Target sequence, a DUF5615 domain-containing protein from Cytophagales: MTFLADENFPVTAFRLLLESGFDIKHIAFDMPSITDVDVTELAIKENRIILTFDGDYGTLIFKFGYRPLGVVYFRLQNITAAEPAYIVRNLMKEGYELVNMHTVVENDKIRQRRIQ

Starting sequence of the 68-residue minibinder: MKPRRRFRLVAGTLPASDPSAVRELTRQAEALVAEVARRLNAEVLSAEVEWRKDDKGRLLATVNIEVQ

Predicted complex (target, then binder):
């Protein structure tokens, strides 16, 4: 399972996932102006699950028909820069399906909708 | 065009410590969505599973369904 972290995903969390052996890329610094559409098209091309703090990917998927491998949208408050890495690891450990899913992580719940 | 209908239904609950809980509750949520669509003779526009852990260590799966 492979991941693409968008520009707002904390670098600390990216490094922790990379050190844990995840196949993960982060939007390169030389792509600072790419749009959510561009990120989505790259994720489709490379067959990667998007990790993001941006809520706009749901619209791209459910209204405009983009079909990335999956999305994990962190809709969280009062968290450390490392916590998104621990959350990804726990989703995997607890058996949540991330492939073909738009997953929203909130402080007290997880919401999942199948990408179709 | 038919009117849209929305439902919020509990699919089930299992101990969060059960390693199969997410898989089994996913199966139950999917079965519930299919049953609602069949009984209403309706097309599913969206189905969302909401996962919560309660203070007793249970994993609760709730489904939010929209049909037309």
């Amino acid at each position: 399972m492979t991941f693409l972290a968008d520009e707002n995903f904390p670098v600390t969390a990216f490094r922790l996932l990379l050190e844990s052996g995840f196949d993960i890329k982060h939007i390169a610094f030389d792509m600072p102006s790419i749009t959510d559409v561009d990120v989505t098209e790259l994720a489709i091309k490379e067959n990667r699950i998007i990790l993001t703090f941006d809520g706009d990917y749901g619209t791209l998927i459910f209204k405009f028909g983009y079909r990335p491998l999956g999305v994990v949208y962190f809709r969280l408050q009062n968290i450390t820069a490392a916590e998104p890495a621990y959350i990804v690891r726990n989703l995997m450990k607890e058996g949540y399906e991330l492939v073909n899913m738009h997953t929203v992580v909130e402080n007290d719940k997880i919401r999942q909708r199948r990408i179709q | 065009m038919k009117p849209r209908r929305r439902f919020r239904l509990v699919a089930g609950t299992l101990p969060a410590s059960d390693p199969s809980a997410v898989r089994e509750l996913t199966r139950q949520a999917e079965a519930l969505v299919a049953e609602v669509a069949r009984r209403l003779n309706a097309e599913v526009l969206s189905a969302e599973v909401e996962w919560r852990k309660d203070d007793k260590g249970r994993l609760l799966a709730t489904v939010n369904i929209e049909v037309q």

The site combined a charged target strand, K109 to R114, and the adjacent D108 with a helix end and loop around Y96. The binder's second strand paired with the target strand through backbone hydrogen bonds from V49 to Q112 and from W51 to I110. Binder residues E30, E48, E50, R52 and K53 formed salt bridges with target R114, R111, K109, D108 and E94, respectively, while binder V22 and W51 rested against Y96.

Every structure and binding outcome here was computed, and none was measured. Each mutant was compared with the parent sequence, meaning the best design at that point.

## Mutant 1: D55A

With D55A in the binder, predicted binding stayed about level. Neither aspartate nor alanine made a lasting target contact from this loop, so the charge appeared dispensable. The edit was not kept.

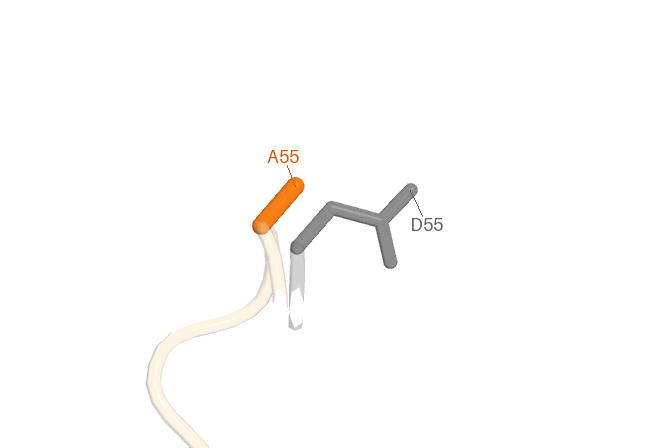
Binder edit D55A, with the old side chain gray and the new one orange; target residues, blue in close-ups, are too distant to appear. Throughout, dashed lines are the polar contacts of just the one model drawn; the discussion ignores those that don't recur across predictions.

## Mutant 2: V22R and W51Y

On this prediction, V22R with W51Y weakened binding. In the first helix, R22 still lay against target G95 and Y96 and added a hydrogen bond to the G95 backbone. Y51 preserved the strand pairing and the Y96 contact, but lost tryptophan's packing against target I110 and Q112 and its hydrogen bond to Q112. The smaller ring may have been the cost, though neither edit was tested alone.

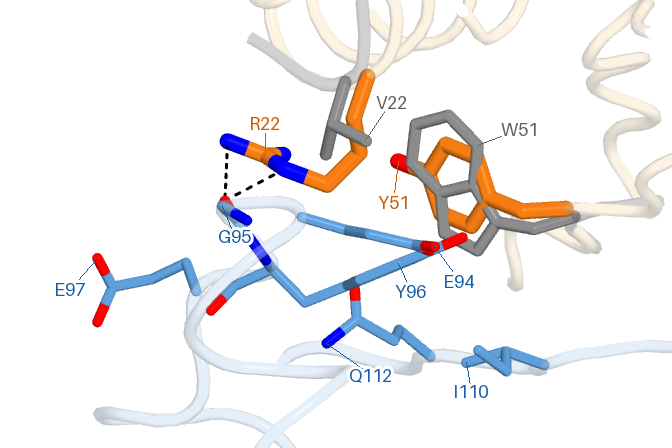
W51Y and V22R beside target E94 to E97, I110 and Q112.

## Mutant 3: E50Q

E50Q was of interest because it impaired predicted binding. Glutamine still lay along target K109 and R111, but the salt bridge to K109 disappeared, as did binder V22's contact with G95. Since the two side chains are similar in size, the negative charge probably mattered.

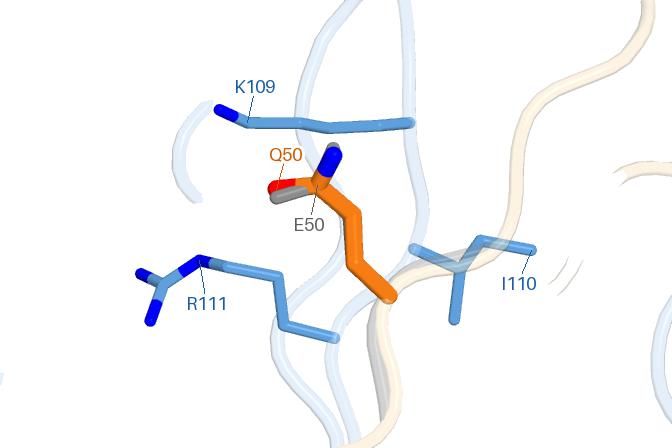
E50Q beside target K109, I110 and R111.

## Mutant 4: V49L

When V49L was made, computed binding barely moved. This strand position held target Q112 through a backbone hydrogen bond, which leucine supplied as valine had. The parent sequence stayed unchanged.

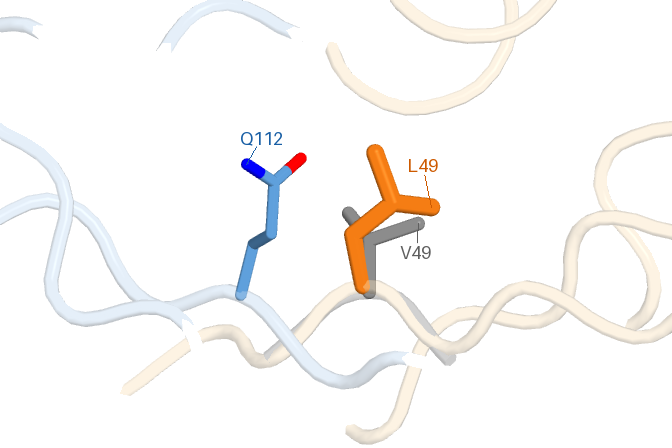
V49L beside target Q112.

## Mutant 5: A47K, E48D, K53Y and L59K

Together, A47K, E48D, K53Y and L59K were predicted to make binding far weaker. K47 brought a positive charge close to target R114. The shorter D48 lost the salt bridge to R111 and lay against R113 instead, while Y53 gave up the bridge to E94. Binder V22 also left G95. From the third strand, K59 gained a salt bridge to target E94 and a hydrogen bond to Y96, apparently too little to offset the disrupted charge pairing.

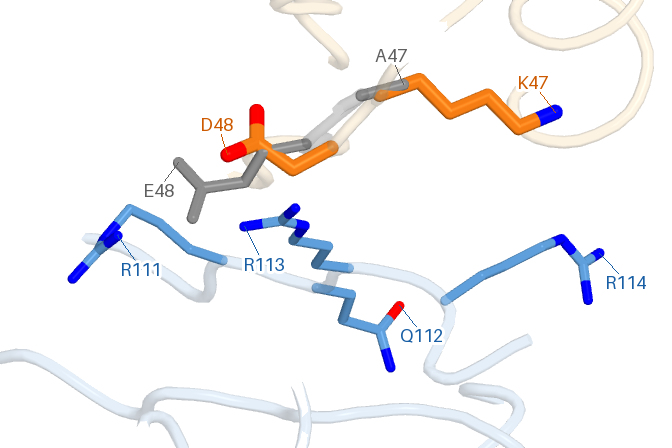
E48D and A47K beside target R111 to R114.

## Mutant 6: T26L

T26L was of interest because it improved predicted binding. Threonine in the first helix had made no stable contact, whereas leucine packed against target E97 and M101. Its longer, nonpolar side chain probably suited the methionine and the hydrocarbon part of the glutamate. This mutant became the parent sequence.

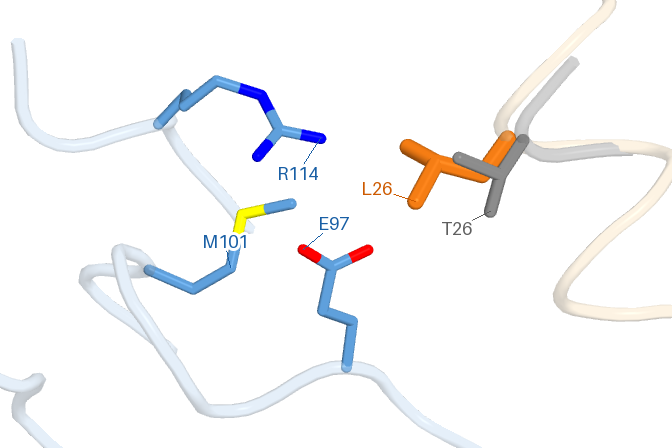
T26L beside target E97, M101 and R114.

## Mutant 7: W51M

With W51M, modelled binding went down. Methionine retained the contact with target Y96 and the backbone bond to I110, but lost the packing against I110 and Q112 and the hydrogen bond to Q112. Neighbouring R52 also lost its salt bridge to target D108 and its proximity to the like-charged K109. A slender side chain seemed an incomplete substitute for the broad indole ring.

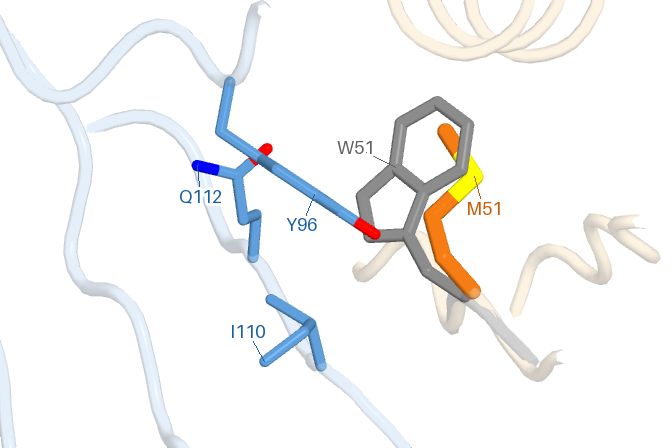
W51M beside target Y96, I110 and Q112.

## Mutant 8: V49L and W51M

On this prediction, V49L with W51M made binding weaker. L49 kept its backbone bond to target Q112, while M51 again lacked tryptophan's side-chain contacts with I110 and Q112. The earlier single edits pointed to W51M as the likely cause.

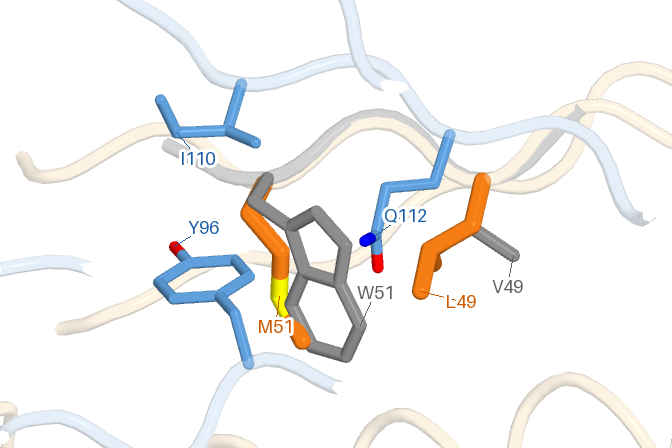
W51M and V49L beside target Y96, I110 and Q112.

## Mutant 9: L26I, A47F, E48K and R52D

The combination of L26I, A47F, E48K and R52D was notable because it severely impaired predicted binding. The mutant could not be placed reliably on the target, so its contacts were unknown. E48K and R52D reversed charges that had paired with target R111 and D108, making repulsion plausible. Altered packing at binder positions 26 and 47 could also have contributed.

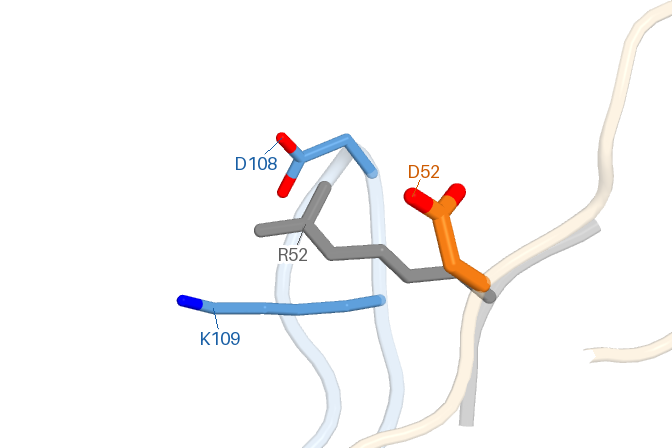
R52D, laid onto the parent's pose, beside target D108 and K109.

## Mutant 10: P3Q, Q28R, V49L and W51M

When P3Q, Q28R, V49L and W51M were combined, predicted binding went up. L49 and M51 made the same contacts as in mutant 8, which lacked only P3Q in a loop and Q28R in the first helix. That pair therefore seemed to make the difference, but neither position engaged the target before or after, and the contacts did not explain the gain. All four edits entered the parent sequence.

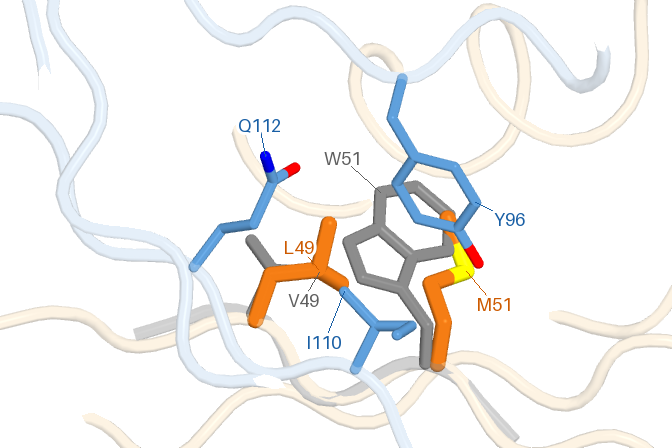
W51M and V49L beside target Y96, I110 and Q112.

## Mutant 11: V22W and M51Y

V22W with M51Y was predicted to weaken binding. W22 reached target E97 in addition to G95 and Y96, and Y51 added packing against Q112 to methionine's contacts. The extra contacts thus brought no net benefit. As in mutant 2, a large residue at 22 accompanied tyrosine at 51, and either could have been responsible.

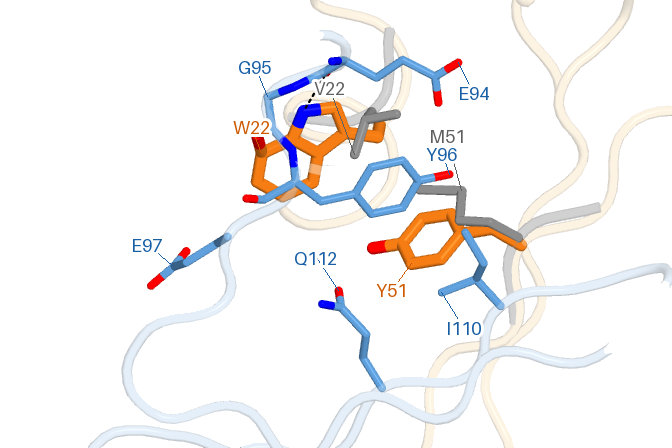
M51Y and V22W beside target E94 to E97, I110 and Q112.

## Mutant 12: L49A

L49A merited a look because it left computed binding about the same. The backbone bond to target Q112 survived with alanine, suggesting that this position contributed mainly through its main chain. The parent sequence retained leucine.

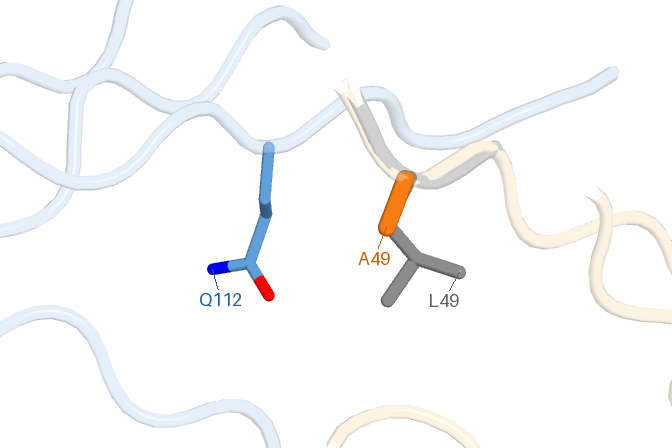
L49A beside target Q112.

## Mutant 13: P19D, R23E, E48V and E50K

With P19D, R23E, E48V and E50K, predicted binding fell sharply, and no dependable bound arrangement emerged. Judging from the parent, E48V removed the acidic partner of target R111, and E50K put a positive charge opposite K109. Binder positions 19 and 23, which had only grazed target E94 and G95, became acidic near an already acidic stretch. Mismatched charge was a reasonable explanation, though no single edit could be blamed.

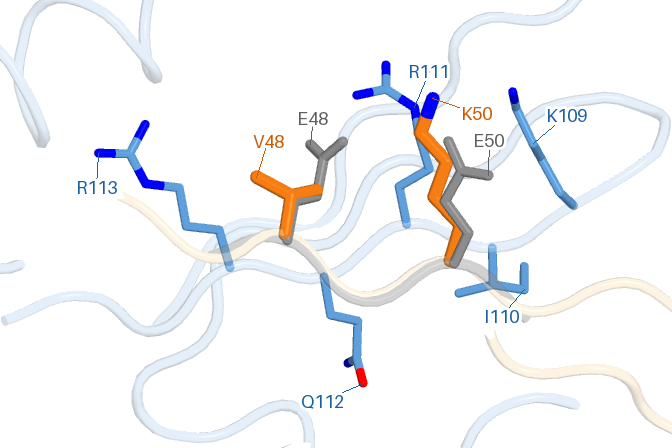
E50K and E48V, laid onto the parent's pose, beside target K109 to R113.

## Mutant 14: V22A and E43R

On this prediction, V22A with E43R made binding stronger. Alanine kept valine's contact with target Y96 but not with G95. Meanwhile, binder R23 gained a hydrogen bond to the G95 backbone, and L26 renewed its packing against E97. The smaller residue may have let the helix settle against the target loop. Position 43 had no lasting contact in either form, but an effect of its charge reversal could not be excluded. Both edits were carried forward.

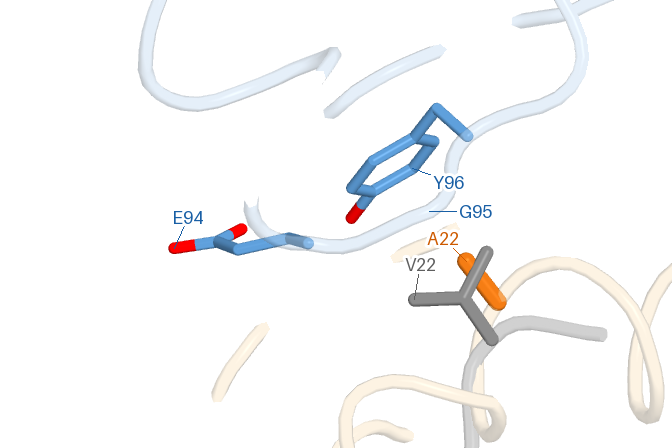
V22A beside target E94, G95 and Y96.

## Mutant 15: E24A, A47V, T62F and V67L

The set E24A, A47V, T62F and V67L was instructive because it impaired modelled binding. Position 47 still only brushed target Q112 and R113, and the other edited positions remained without stable contacts. Elsewhere, however, binder A22, R23 and L26 lost their respective contacts with Y96, G95 and E97. Binder P19 now met G95 and L45 formed a backbone hydrogen bond to R113, but R27 approached the like-charged R114. The edits appeared to have shifted the helix indirectly.

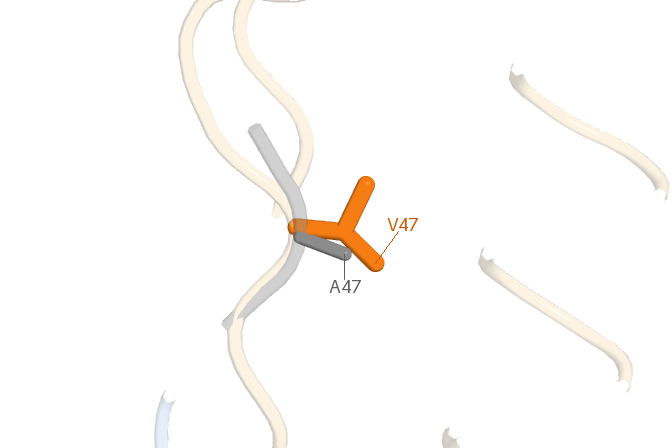
A47V, with no target residue near enough to be drawn.

## Mutant 16: P19S, A22K, M51N and K53F

When P19S, A22K, M51N and K53F were introduced, predicted binding dropped steeply, and the binder's placement became uncertain. In the parent, P19 had been peripheral, A22 and M51 had packed against target Y96, and K53 had paired with E94. Making both partners of Y96 polar while removing that charge pair plausibly undermined this end of the interface.

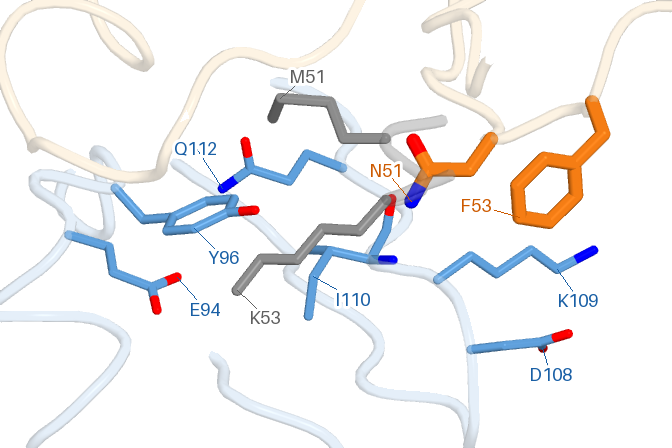
K53F and M51N, laid onto the parent's pose, beside target E94, Y96, D108 to I110 and Q112.

## Mutant 17: R4K and L60E

R4K with L60E was predicted to make little difference to binding. Neither loop position 4 nor third-strand position 60 engaged the target before or after. Binder R23 gained packing against target G95 without evident benefit, and the edits were not kept.

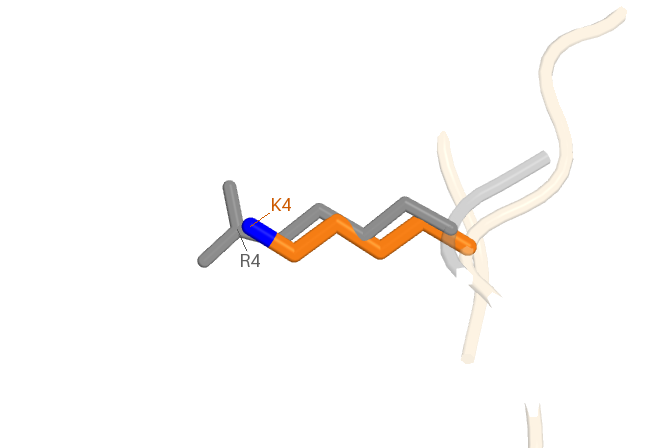
R4K, with no target residue near enough to be drawn.

## The resulting design and the target's preferences

Mutant 14 was the best design overall, with far better predicted binding than the start and a confidently modelled interface. It carried P3Q, V22A, T26L, Q28R, E43R, V49L and W51M.

Final sequence: MKQRRRFRLVAGTLPASDPSAARELLRRAEALVAEVARRLNARVLSAELEMRKDDKGRLLATVNIEVQ

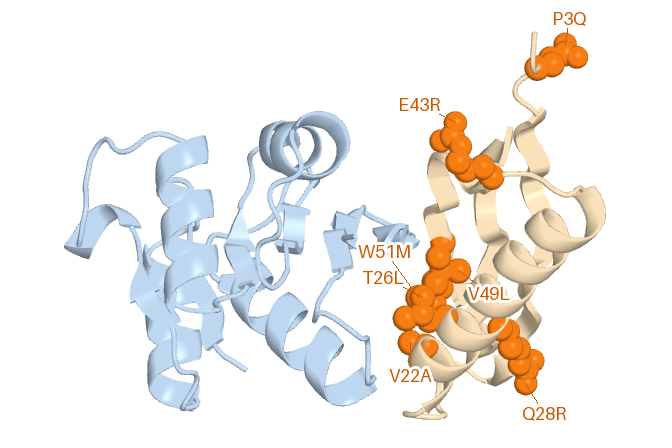
The whole final complex, with the target pale blue, the binder pale orange and side chains that differ from the start as orange spheres.

The predictions favored a binder strand paired with target I110 and Q112 and flanked by complementary charges. Glutamates at binder positions 30, 48 and 50 met R114, R111 and K109, while basic residues at 52 and 53 met D108 and E94. Position 49 accepted valine, leucine or alanine. Position 51 suited a large hydrophobic residue against Y96, and although the final design carried methionine, tryptophan fared better in the direct comparison.

On the binder helix, the predictions favored leucine at 26 against target E97 and M101. Less certainly, they favored a small nonpolar residue at 22, beside an R23 that hydrogen-bonded to G95 and formed a salt bridge with E97 in the final model. They disfavored neutralizing E50, and pairing a bulky residue at 22 with tyrosine at 51. The combinations most clearly to be avoided were those that removed or reversed salt-bridging charges along the binder strand, a feature of every large predicted loss.